# Shaping a minibinder against YoeB

The surface this binder covers centres on a helix where exposed isoleucines lie among lysines and acidic residues, and continues into a glycine-containing loop. It belongs to the putative mRNA interferase YoeB from Bacteroidota.

Target sequence: MIFQIKLSDEAEKDILSFRKSGNKSALKKIDIFIDELRINPYSGTGKPERLKHKNGNIWSRRIDSKNRLVYSVEENIVTVEIISAKGHYGDK

Starting binder, 65 residues in three helices: QYNFTEGEAREISEELDALQDKVIAAIEAGDTAEERRSYQELLAAKDRFYPGAPFMTLEEYLARQ

At the start, binder helix 1 runs from target K24 and S25 to the loop at target G44 to K47. Helix 2 meets target K28, I32 and E36, the following loop covers target D35 and I39, and helix 3 reaches target I5, L7 and I34.

All structures here are computed, so every effect on binding is a prediction, not a measurement. Each mutant is built from and compared with the current lead, initially the starting binder.

## 1. Y39R, L58I and L62F

Together, Y39R, L58I and L62F are predicted to impair binding severely. In the current lead, Y39 of helix 2 rests on target K28, while L58 and L62 of helix 3 touch target I34 and L7. Arginine beside a lysine could be repelled, but the mutant cannot be placed reliably on the target, and no single change can be blamed.

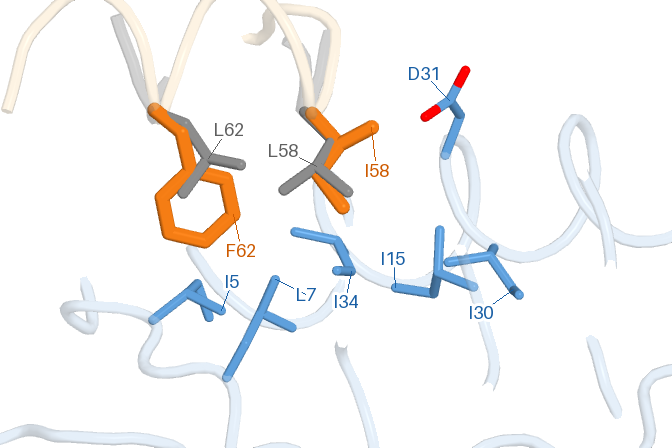
L58I and L62F near target L7, D31 and I34, with old side chains gray, new ones orange and target residues blue. Throughout, dashed lines are the polar contacts of just the one model drawn; only those that persist from model to model count as bonds in the text.

## 2. Y50F

With Y50F, the modelled interaction gets weaker. This binder loop tyrosine lies against target I39 and hydrogen-bonds to target S43. Phenylalanine keeps the nonpolar contact but has no hydroxyl, so the missing bond is the likely cost.

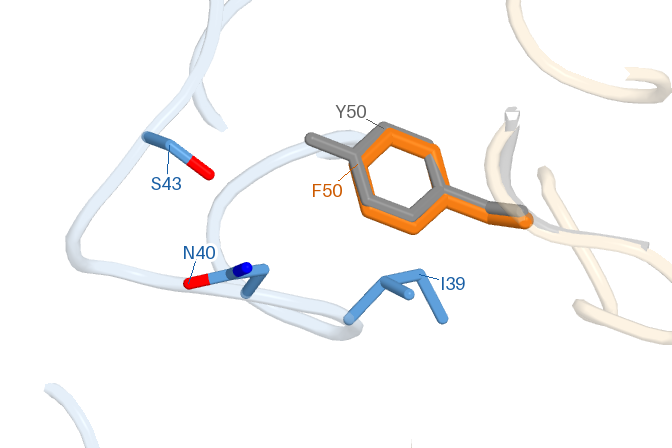
Y50F beside target I39, N40 and S43.

## 3. D17E

The D17E mutant is predicted to bind far more weakly. From helix 1, D17 touches target T45, hydrogen-bonds to the backbone of target G46 and forms a salt bridge with target K47. Glutamate preserves the charge, yet no dependable complex emerges. Its extra methylene may push the carboxylate beyond these closely spaced partners.

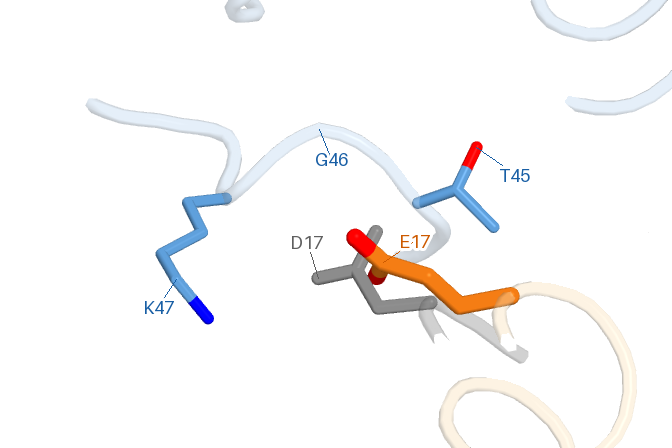
D17E beside target T45, G46 and K47.

## 4. Y61L

Y61L is predicted to improve binding greatly, and this mutant becomes the current lead. The helix 3 tyrosine contacts target I5 and R38, with a hydrogen bond to the I5 backbone. Leucine instead nestles among target I5, L7 and I34. Binder M56 gains target I34, and binder L58 gains target I15 and I30. This hydrophobic packing seems to outweigh several losses, including a backbone bond from binder P54 to target R38.

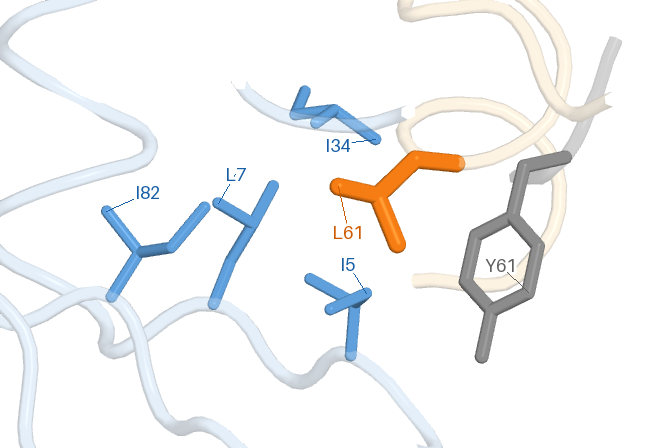
Y61L among target I5, L7 and I34, with the old binder laid onto the new pose.

## 5. Q20L and L42Q

With Q20L and L42Q, predicted binding is improved, and both changes are carried forward. In helix 1, L20 keeps glutamine's contacts with target K29, I32 and T45, minus the hydrogen bond to T45. In helix 2, Q42 only grazes target I32, and nearby binder K46 loses its salt bridge to target E36. Leucine may suit the carbon-rich surface facing position 20, though neither change is tested alone.

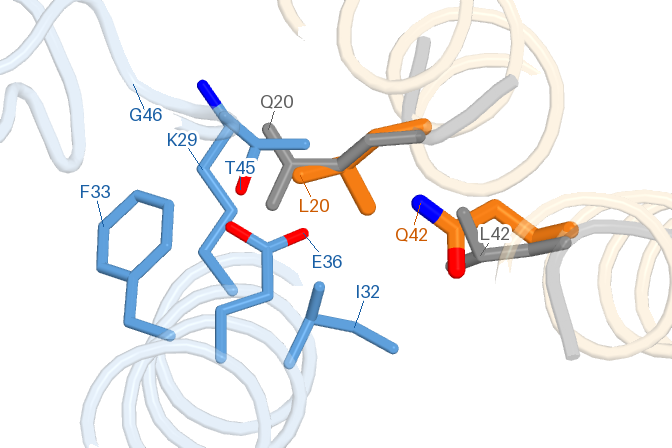
Q20L and L42Q near target K29, I32, E36 and T45.

## 6. Y50R

Y50R is predicted to be highly damaging. The current lead's tyrosine ring leans on target I39, whereas the mutant finds no convincing position on the target. A flexible, charged side chain is probably a poor substitute against that isoleucine.

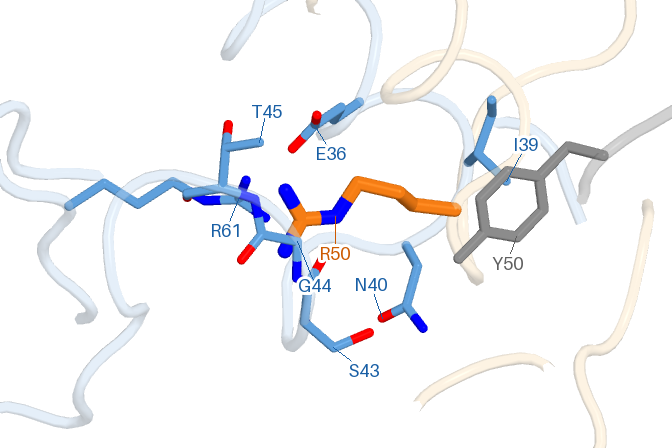
Y50R near target E36, I39 and S43, with the mutant laid onto the earlier pose.

## 7. L20Q, V23S and L58R

Combining L20Q, V23S and L58R makes the modelled interaction much weaker. Binder L20 and V23 normally cover target K28, K29 and I32, and binder L58 sits among target I15, I30 and I34. The mutant's placement is uncertain. Making three nonpolar contact residues polar plausibly removes much of the benefit of burying them.

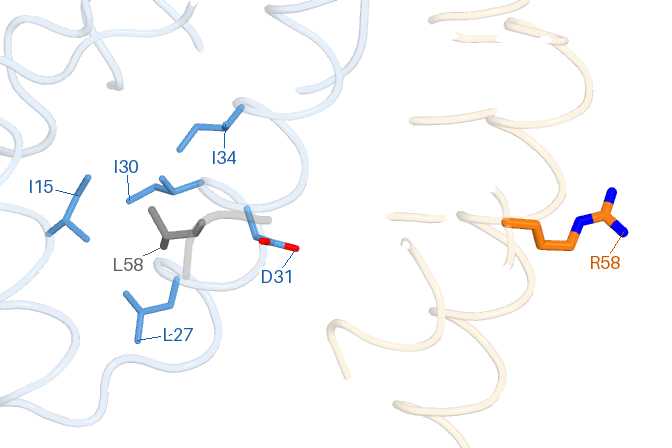
L58R near target I15, I30 and I34, with the mutant laid onto the earlier pose.

## 8. S13G, L20F and Y50Q

With S13G, L20F and Y50Q, predicted binding is sharply reduced. Glycine removes the helix 1 hydroxyl available to bond with target G44, phenylalanine adds bulk beside target I32, and glutamine removes the ring facing target I39. Without a trustworthy model of the complex, any of these could be responsible.

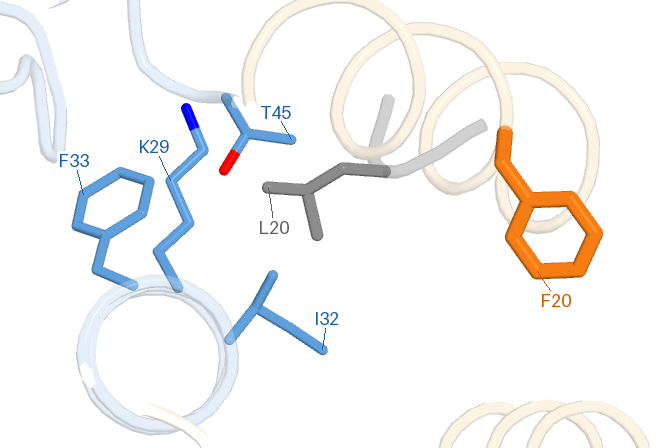
L20F near target K29, I32 and T45, with the mutant laid onto the earlier pose.

## 9. Y50W

Y50W is predicted to impair binding. Tryptophan retains target I39 and reaches target E36, while binder Y39 and K46 gain hydrogen bonds. These contacts do not explain the decline, a reminder that touching more of the target need not help.

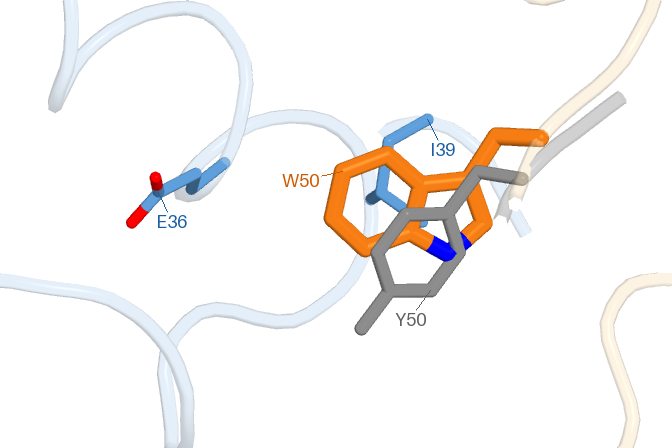
Y50W beside target E36 and I39.

## 10. D17Q and Q65H

The mutant carrying D17Q and Q65H is predicted to bind more weakly. Neutral Q17 keeps the backbone bond to target G46 but loses the salt bridge to target K47. At the binder's C-terminus, H65 adds hydrogen bonds to target E12 and the backbone of target L7. The lost charge pair may matter more than these gains.

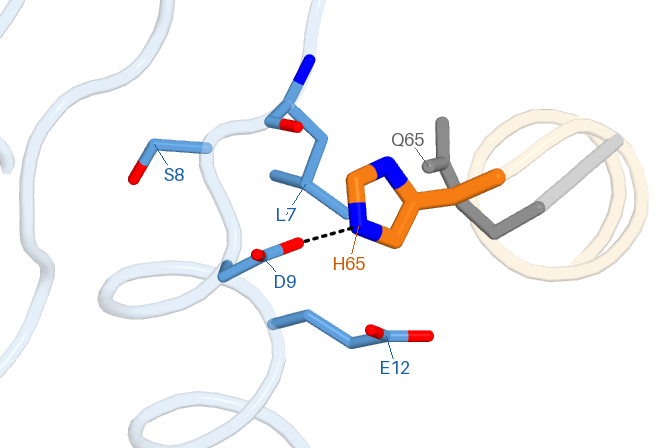
Q65H beside target L7 and E12.

## 11. L20E, E35N and L62R

As a set, L20E, E35N and L62R are predicted to be very damaging. Two leucines become charged, one facing target K29, I32 and T45 and the other target I15, while E35 in binder helix 2 has only a marginal contact with target K28 to lose. No reliable arrangement results, perhaps because stripping water from charges at nonpolar surfaces is costly.

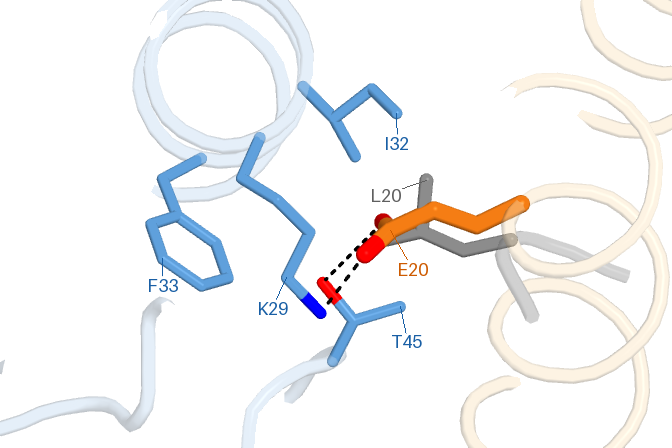
L20E near target K29, I32, F33 and T45.

## 12. P54Y

After P54Y, the modelled interaction gets much weaker. The binder's loop proline fits against target I2, but tyrosine loses that contact and merely brushes target R38, although binder F55 regains target I39. Proline's compact ring and restricted backbone may both help seat this loop.

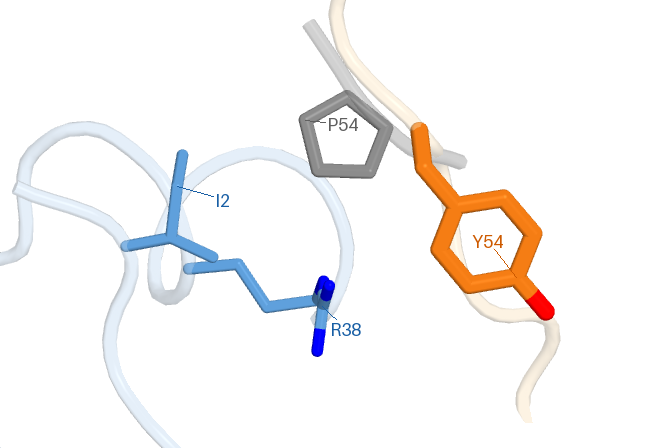
P54Y near target I2 and R38.

## 13. L61Y

L61Y is predicted to be advantageous, and the mutant becomes the current lead. The binder shifts on the target: position 61 leaves target I5, L7 and I34 to lie against target K28 and I32, with a backbone hydrogen bond to K28. Binder Y2 gains a backbone bond to target N40 and binder F4 meets target S43, while binder V23 and I24 release target K28.

This reverses the change in mutant 4 without restoring the old contacts. The binder has since acquired L20 and Q42, so the preference at 61 apparently depends on the surrounding sequence and pose.

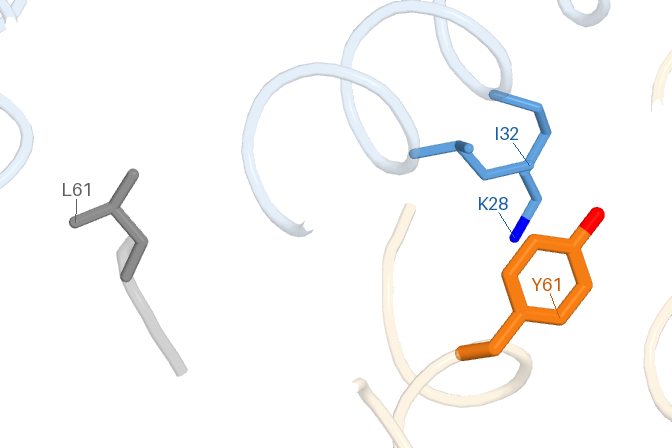
L61Y beside target K28 and I32, with the old binder laid onto the new pose.

## 14. E11A, Q42L and D47L

With E11A, Q42L and D47L, the binder is predicted to bind more tightly, and all three changes are kept. Restored L42 turns a glancing contact with target I32 into steady packing. Binder L16 gains target G44 and T45, and binder I27 gains target K24. Binder positions 11 and 47 make no lasting target contact, but they could act through helix stability or the removal of negative charge, so L42 cannot take sole credit.

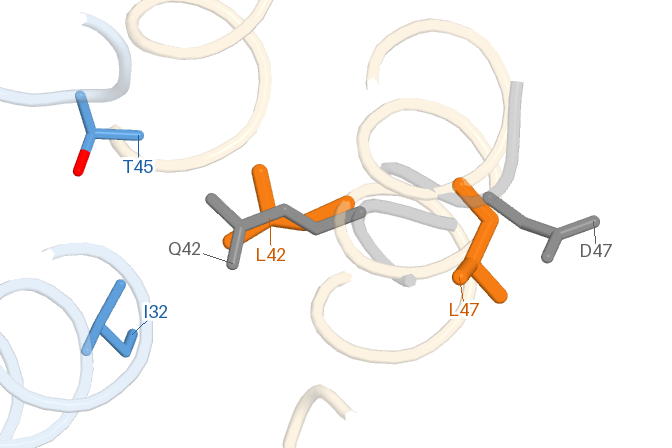
Q42L and D47L, shown with target I32 and T45.

## 15. Y2F, E14A and R64K

Y2F, E14A and R64K leave predicted binding essentially unchanged, and the current lead stays. Near the binder's N-terminus, F2 preserves the contact with target I39 and the backbone bond to target N40, neither of which needs a hydroxyl. Position 14 in helix 1 has no steady partner. Binder K64 still touches target D31 but lacks arginine's salt bridge, with no evident net cost in this combination.

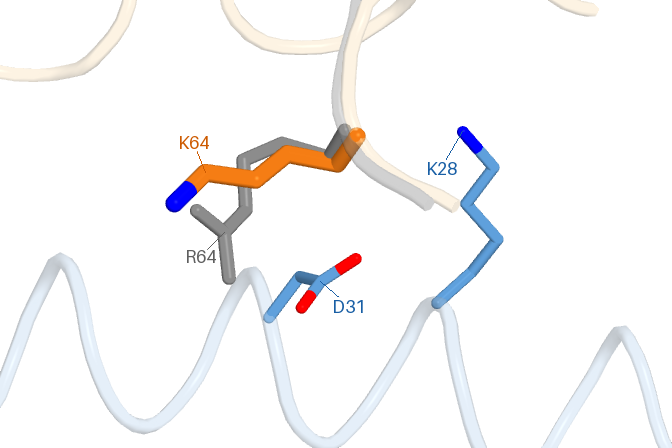
R64K near target K28 and D31.

## 16. I27F, Q40E and K46A

The changes I27F, Q40E and K46A are predicted to impair binding. In helix 1, F27 touches target K24 and K28 as isoleucine does, and position 40 in helix 2 has no steady contact either way. Binder A46 gives up the salt bridge to target E36. That loss is a plausible cause, though contacts also rearrange elsewhere.

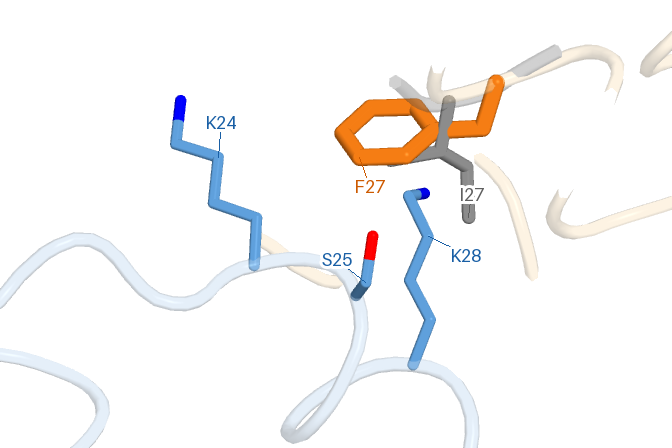
I27F beside target K24, S25 and K28.

## 17. D17I and Y39F

With D17I and Y39F, predicted binding is greatly reduced. Binder F39 keeps the aromatic contact with target I32. Binder I17 touches target T45 and K47 but can form neither the bond to target G46 nor the salt bridge, making it the likelier source of the decline.

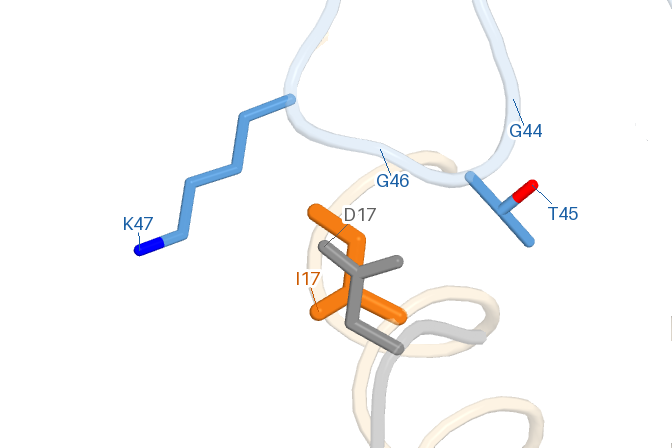
D17I beside target G44, T45, G46 and K47.

## 18. Q1G, D17Q and I24L

The modelled interaction gets weaker with Q1G, D17Q and I24L. The binder's first residue scarcely reaches target M1 in either form. Binder Q17 keeps its bond to target G46 but loses the contact with target T45 and the salt bridge to target K47. In helix 1, L24 keeps target K29 but loses target S25. The result fits a need for charge at 17 without isolating it.

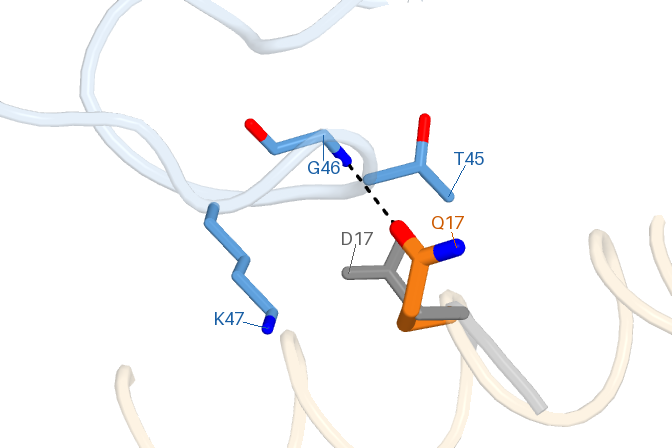
D17Q beside target T45, G46 and K47.

## The final design

The best design overall is mutant 14: QYNFTEGEARAISEELDALLDKVIAAIEAGDTAEERRSYQELLAAKLRFYPGAPFMTLEEYLARQ

It is predicted to bind far more tightly than the starting binder, with a confidently modelled interface. Because positions 42 and 61 return to their original residues, it differs from the start only by E11A, Q20L and D47L.

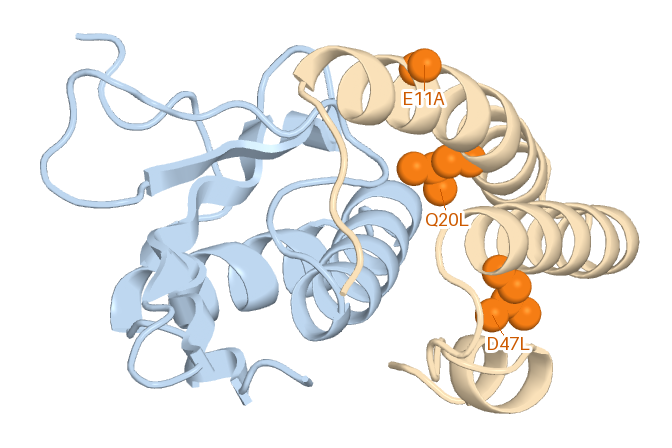
The final complex, with the target pale blue, the binder pale orange and the side chains that differ from the start as orange spheres.

## What this target wants from a binder

At the target loop from S43 to K47, the predictions favor precisely placed polar groups. Binder position 17 prefers aspartate: glutamate alone is predicted to be highly damaging, and every mutant containing glutamine or isoleucine there also falls behind. Binder position 50 prefers tyrosine to phenylalanine, tryptophan or arginine. In the final model, binder Y50 and S13 both hydrogen-bond to this loop's backbone.

Along the target helix, the predictions favor nonpolar cover edged by complementary polar groups. Binder L20, I24 and I27 lie along target K24 to K29, and binder Y39, L42 and Y61 surround target I32. Binder K46 pairs with target E36, and binder E28 bonds to target S25. Binder residues 53 to 56 cover target I2, D35 and I39, with proline strongly preferred to tyrosine at 54. Position 61 can use leucine or tyrosine, depending on context.

The predictions argue against lengthening or neutralizing binder D17, replacing binder Y50, or swapping several nonpolar contact residues for polar or charged ones. They also suggest that extra contacts at the margins are a poor trade for these central interactions.